Editing a minibinder against a Lactobacillaceae universal stress protein

The surface covered by the binder lay where a helix of the target, a universal stress protein from Lactobacillaceae, runs beside the edge of a beta sheet. It offered aliphatic and aromatic side chains, an exposed strand backbone and a partly acidic rim.

Target sequence: MQVYENILAPVDGSKATEAVLDTAIQVAKRNETRLDILNVLEINQFADGYGGAVSGDVIYKMVDDIESQLREYQKKAQDAGVKDVEIHVRFGNPKTVISNEFPRDHKNGLIVIGTTGMNAVERLVVGSVTSYVTRSAVSDVLIVK

Starting sequence of the 72-residue minibinder: PHVDVLEFKKMSQAERQRLAAEYQAAFDQLKMTDAEREWLRQLLDIVGNAPEPDLVALYNLVGLPEGVADRN

Modelled complex:
């Protein structure tokens, strides 16, 4: 019988976010464990184009907007009965942060992650983050369709 | 890096200095290239020496060196 210590729910604001969050909440409730809600801000290499001068206010605004969104998710989870809900933002590559770096830091035994496909045409767009995490994660992975 | 952005932006300078010391100690035990050592110096400066948390500098640094993060 698997008993998961901590649940990791990476969210990206896509249409799949609601299903991922709802599933992660139910799992965290049944296991009576912490839920970590994570957004990874993917870094872009703009050194040649921007030199860092343009990104200042944009980065702070992105972080503030994401924090506000994560606090809404946190409240939803708390209202649903999860006692220990933490929100997180990391800069980095979603593939490696979700599969390895974050769970290593936070001892997440389960990662709840969505797919990207929404219809027959979009099913040809492979969820590269999901595919990578499934193959490479140190934790168990629950995929939410 | 292993930095939680929401936590980092709330840290006092004293807390960031302790974090920088932890990074220094952890990385002292690793065999690093010259590029990775330069990355570490920049990280320690951003984390430990800045009067305020510098999210812009942190964002720009995180992409280098990617090889160090992949190996662990």

All structures and outcomes here were computed rather than measured, and real binding may differ from these predictions.

At the start, the binder touched the target through its N-terminal loop and its first and fourth helices. Each round edited the working design, meaning the best design up to that point, and was judged against it.

In round 1, D4->R + Y59->H reduced predicted binding. D4, in the binder's N-terminal loop, had hydrogen-bonded to target H88, while Y59, in the fourth helix, had rested against target I43, I59 and F91. The variant could not be placed reliably on the target, and either edit might have been responsible.

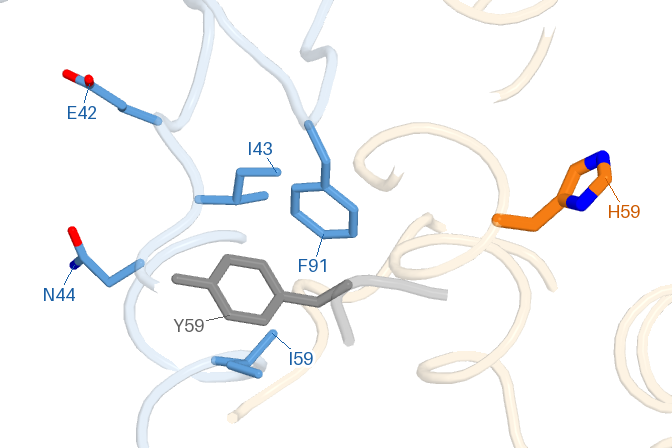
Y59->H is shown near target I43, I59 and F91, with the old side chain in gray, the new one in orange and target residues in blue. Only one of the repeated predictions is pictured each time, with dashes for its possible hydrogen bonds; the text counts only contacts that most of the models share.

Round 2 introduced G67->F, and predicted binding was essentially unchanged. Neither glycine nor phenylalanine made a lasting contact with the target from this position in the fourth helix, and the edit was not kept.

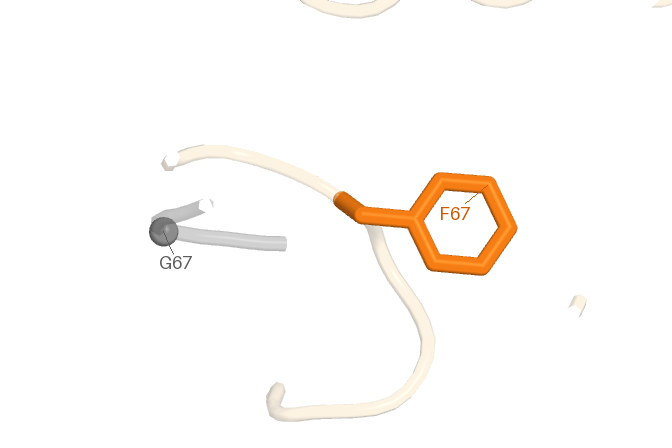
G67->F is shown with no target residue close enough to draw.

With D4->L in round 3, the binder was predicted to bind worse, and its placement became uncertain. Leucine is similar in shape to aspartate, but its side chain cannot hydrogen-bond to target H88, which suggested that the polar interaction mattered.

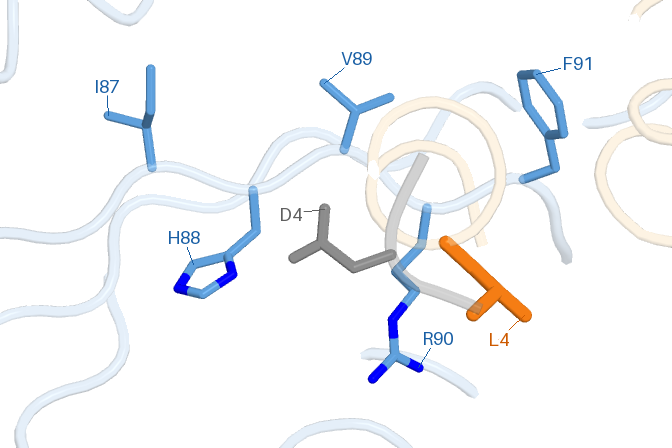
D4->L is shown beside target I87, H88, V89, R90 and F91.

V3->I + D70->R, in round 4, left predicted affinity about the same and was not adopted. Valine and isoleucine alike only grazed target V89 and R90, and binder position 70 exchanged a marginal contact with target T96 for one with N93. Binder H2 lost its hold on target D105 without an evident net cost.

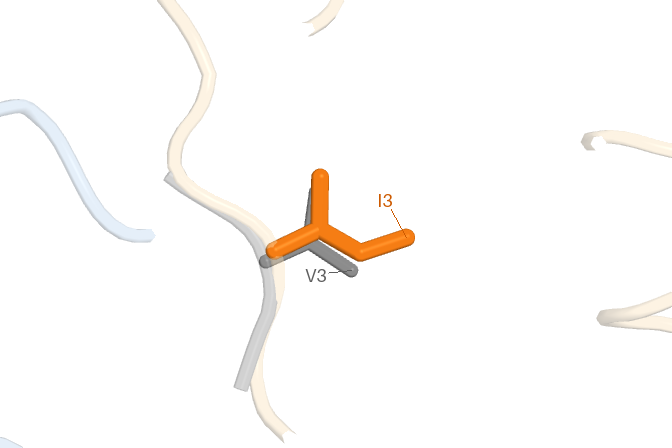
V3->I is shown without any target residue in drawing range.

Round 5 combined D4->Y + L6->H, and predicted affinity decreased. Besides removing the aspartate that bonded to target H88, it put a polar ring in place of a first-helix leucine nestled against target E67, I87, H88 and V89. No dependable bound arrangement emerged, and the two effects could not be separated.

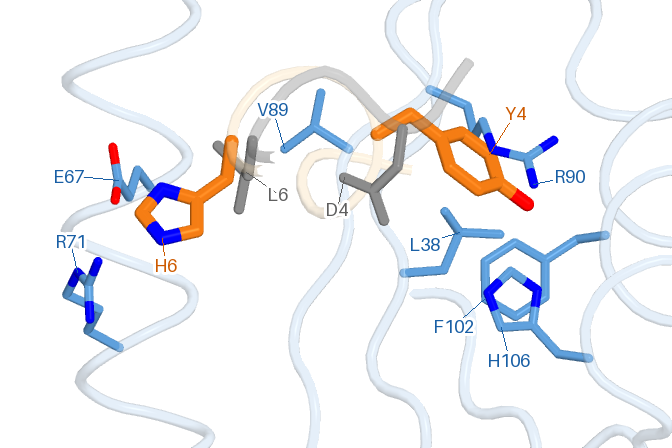
D4->Y + L6->H is shown among target residues including E67, R71, V89 and R90.

In round 6, Y59->D improved predicted binding. The aspartate stayed against target I43 and F91, gave up the tyrosine's contact with target I59 and its bond to the N44 backbone, and hydrogen-bonded to target Q45 through both side chain and backbone. These bonds may have outweighed the lost packing, which included that of binder V62 against target I43. This variant became the working design.

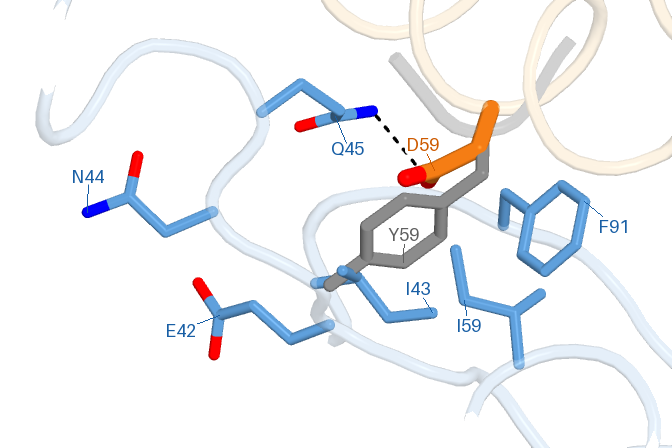
Y59->D is shown with target I43, N44, Q45, I59 and F91.

The L58->Y variant of round 7 was predicted to bind far worse. The leucine, in the fourth helix, had lain against target F91, whereas the variant had no well-defined position on the target. A larger, hydroxyl-bearing ring probably fitted poorly at this nonpolar contact.

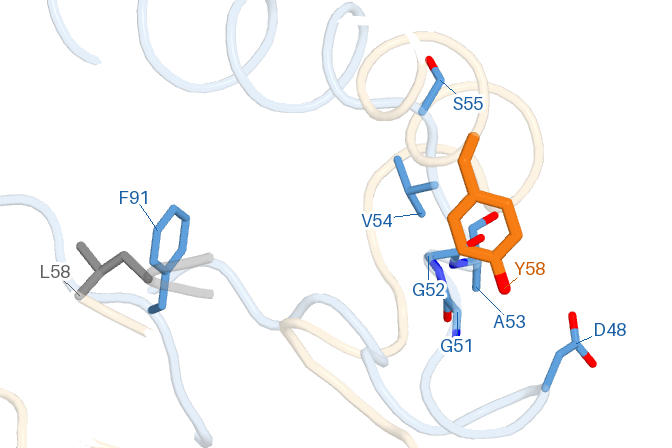
L58->Y is shown near target D48, A53, V54 and F91.

K9->N + L64->D followed in round 8 and sharply reduced predicted binding, leaving the complex ill-defined. In the working design, K9 of the first helix formed salt bridges with target D64 and E67, which a short, neutral asparagine cannot make. Binder L64 had no persistent target contact, although a charge there could have disturbed the binder's own fold.

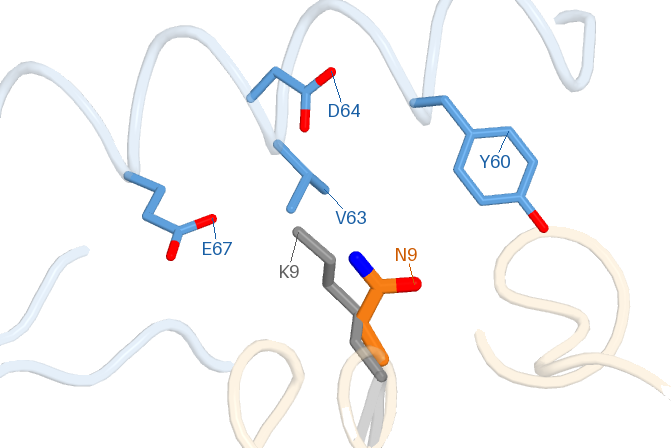
K9->N is shown opposite target Y60, V63, D64 and E67.

In round 9, P53->W + L64->I caused a large decrease in predicted affinity. The backbone of P53, in the loop before the fourth helix, had hydrogen-bonded to target Y60, while L64 had not engaged the target. Losing the rigid proline may have unsettled that loop, but no trustworthy complex was obtained and neither edit was tested alone.

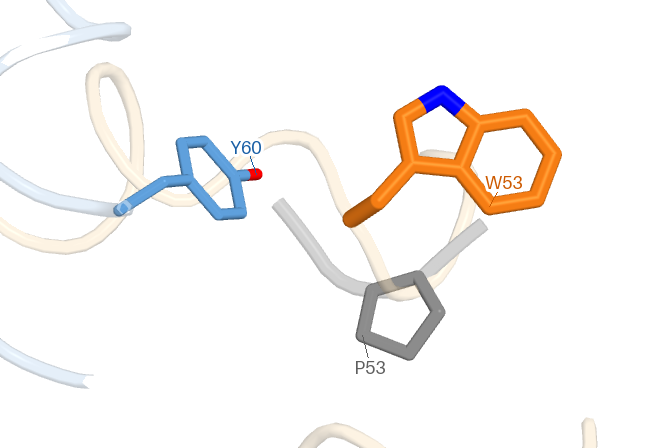
P53->W is shown next to target Y60.

Round 10 paired G63->A + G67->F, and predicted affinity increased. Both new side chains settled against F46 in a target loop, which G63 had only brushed, and binder D4 gained a hydrogen bond to the backbone of target V89. One helical turn apart, they plausibly formed a joint nonpolar patch, and replacing glycines also tends to steady a helix. G67->F alone had been neutral in an earlier background, so its share was uncertain. Both edits were carried forward.

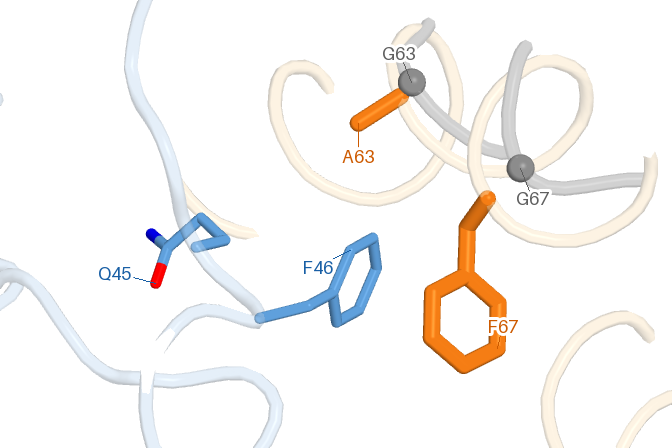
G63->A + G67->F is shown with target Q45 and F46.

With V56->T + E66->R in round 11, predicted binding was reduced. Both fourth-helix positions met the target only lightly before and after: position 56 remained near target G56 and I59, and position 66 moved from target N93 toward N44. Such faint contacts did not explain the decline.

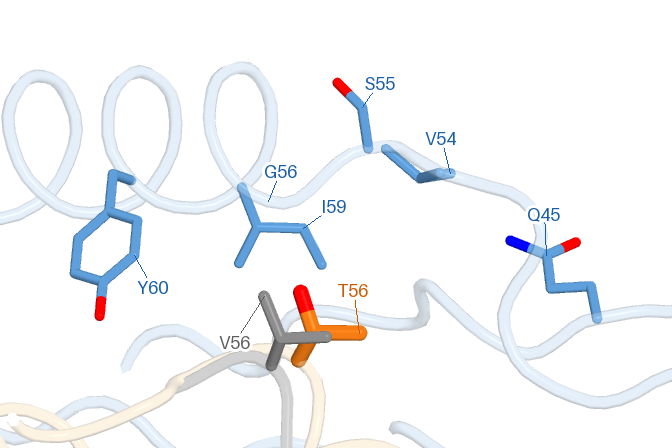
V56->T is shown near target Q45, S55, G56, I59 and Y60.

Round 12 made the reversal D59->Y, and the variant was predicted to bind better. By then the aspartate touched target I43 and F91 but no longer bonded to Q45. Tyrosine kept those contacts and reached target I59, while binder V56 closed onto target G56 and binder A63 onto target I43, although target F46 parted from binder W39, A63 and F67. The preferred residue at position 59 thus seemed to depend on its neighbors. The working design now carried Y59, A63 and F67.

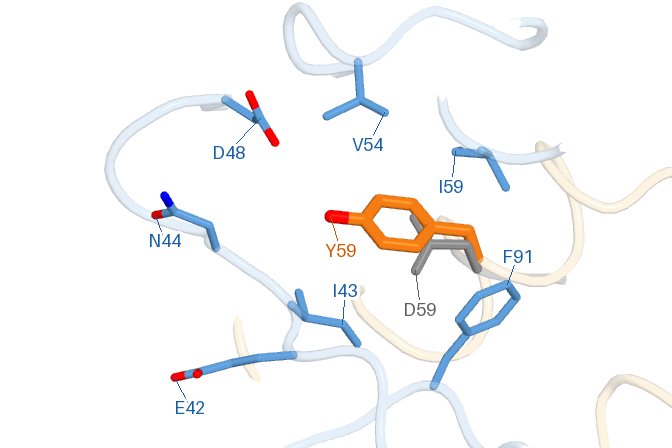
D59->Y is shown among target I43, N44, V54, I59 and F91.

In round 13, V56->T + D70->E greatly reduced predicted binding. Threonine replaced the valine's packing against target G56 with a hydrogen bond to that residue's backbone. Near the binder's C-terminus, D70 had touched and hydrogen-bonded to target Q45, whereas the longer glutamate found no regular partner. Either change could have contributed.

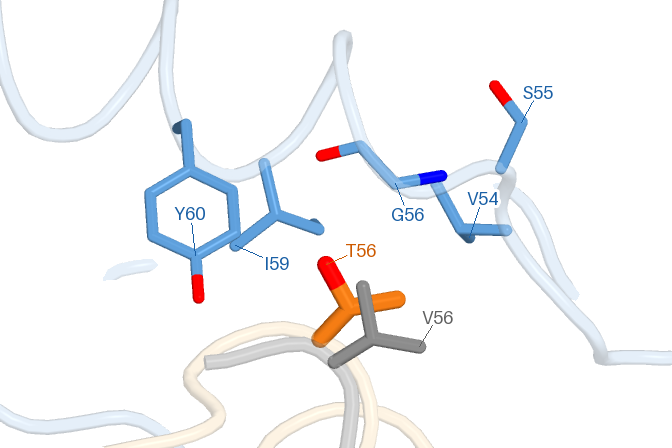
V56->T is shown with target V54, S55, G56, I59 and Y60.

Q13->K + V56->T, in round 14, gave a variant predicted to bind far worse. Position 13, in the binder's second helix, had no sustained target contact with either side chain. T56 again bonded to the backbone of target G56, and binder K9 lost its salt bridge to target D64.

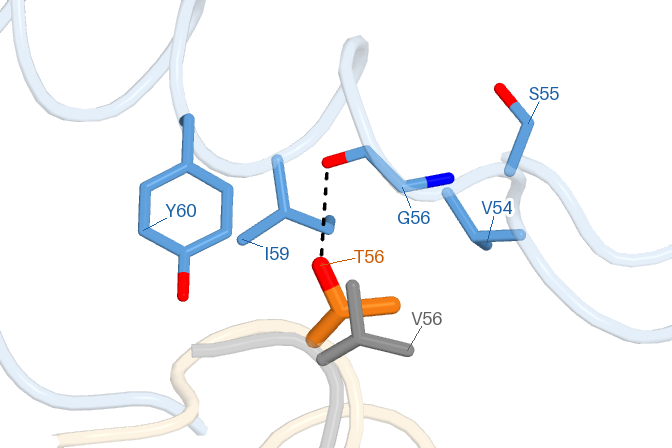
V56->T is shown beside target G56 and the nearby V54, S55, I59 and Y60.

Round 15 tested V56->T alone, and predicted affinity decreased steeply, so this edit was sufficient for a loss like those of the preceding two rounds. Threonine still lay against target G56 and added the backbone hydrogen bond. Elsewhere some contacts were gained, but binder K9 lost its salt bridge to target D64 and binder D4 its packing against target H88. Because threonine and valine are nearly the same size, the likely cost was a hydroxyl in nonpolar surroundings, or a small displacement needed to satisfy it.

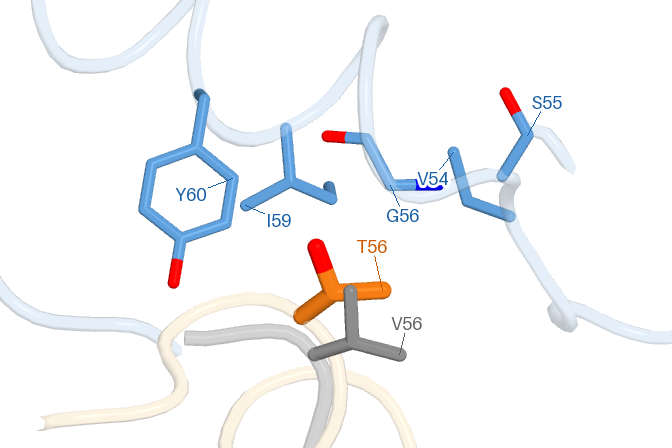
V56->T is shown facing target V54, S55, G56, I59 and Y60.

After E36->F in round 16, predicted binding was much reduced. The glutamate, in the binder's third helix, had leaned on Y50 in a target loop, and phenylalanine did not maintain that contact. One lost peripheral contact hardly accounted for the size of the drop.

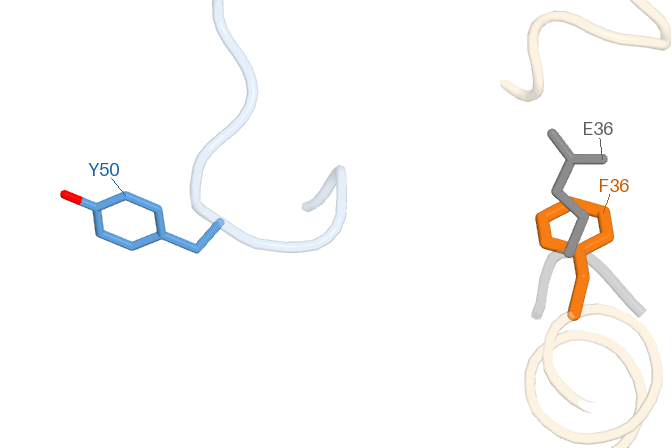
E36->F is shown with target Y50.

In round 17, V62->A made little difference to predicted affinity. Alanine still reached target F91 from the fourth helix, implying that a small nonpolar group sufficed there. The working design retained valine.

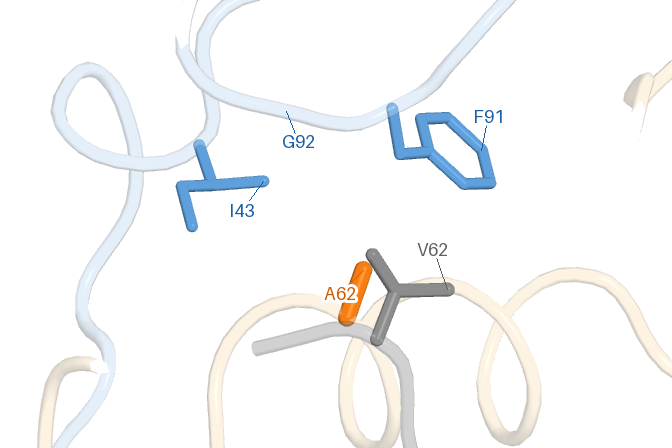
V62->A is shown near target I43, F91 and G92.

Round 18 brought P65->F + N72->Q, and predicted binding was improved. Neither position, in the fourth helix and at the C-terminus respectively, engaged the target consistently before or after. New contacts appeared instead between binder V56 and target Y60, binder E66 and target G92, and binder F67 and target F46. Removing a proline may have let the helix sit more favorably, though the edits were not separated. Both were kept.

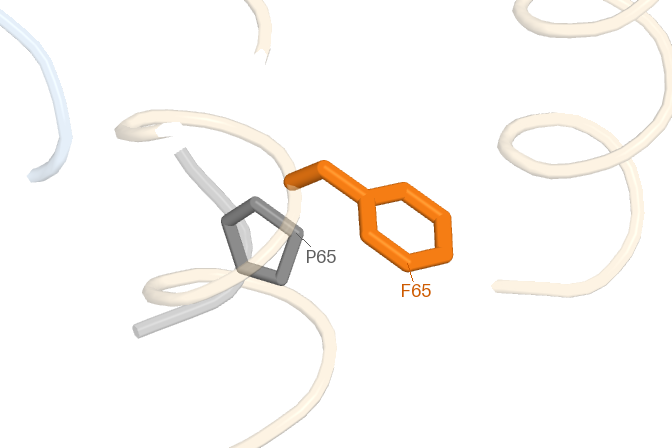
P65->F is shown with no target residue near enough to include.

With L55->Q + L58->F in round 19, the binder was predicted to bind worse. L55 had packed against target Y60 and V63 and bonded to Y60 through its backbone, but glutamine kept only the Y60 packing. F58 merely skimmed target F91, where leucine had sat closely. The binder shifted, gaining some contacts while its H2 left target D105 and its W39 left target Y50. Added polarity, added bulk or both probably spoiled the fit of the fourth helix.

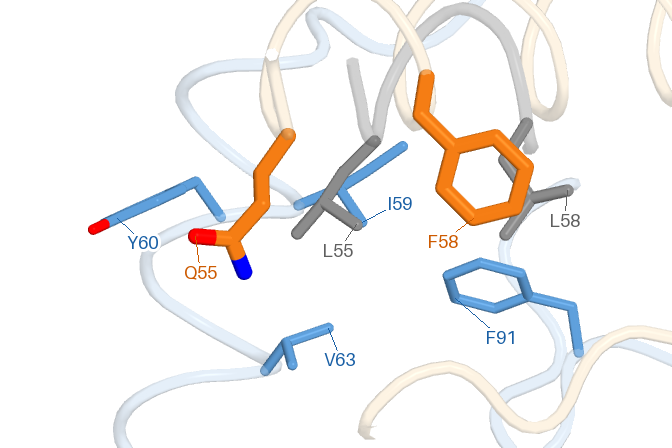
L55->Q + L58->F is shown with target I59, Y60, V63 and F91.

The best design overall was that of round 18. It differed from the starting design by G63->A + P65->F + G67->F + N72->Q and was predicted to bind far better, with a confidently modelled interface.

Final sequence: PHVDVLEFKKMSQAERQRLAAEYQAAFDQLKMTDAEREWLRQLLDIVGNAPEPDLVALYNLVALFEFVADRQ

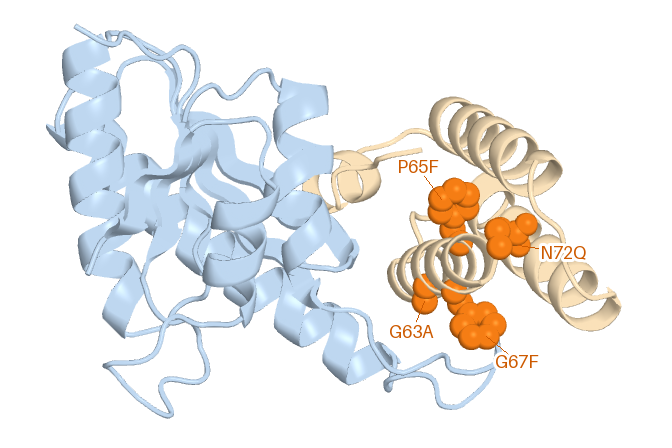
The whole final complex is shown with the target in pale blue, the binder in pale orange and the side chains that differ from the start as orange spheres.

Taken together, the predictions favored a nonpolar face on the binder's fourth helix, with aliphatic L55 and V56 against the target helix around Y60, and L58, Y59 and a small residue at position 62 around target F91. Tyrosine was preferred over aspartate at position 59 once A63 and F67 were present, and those two extended the face to target F46. At the binder's other end, the favored design had V5 paired with the backbone of target V89, nonpolar L6 beside it, D4 hydrogen-bonded to target H88 and a positive K9 facing target D64 and E67. The predictions argued against threonine at binder position 56, even with its extra hydrogen bond, against aromatic rings at positions 58 and 36, and against replacing D4. Less directly, through paired edits, they also favored keeping L6, K9, P53 and L55.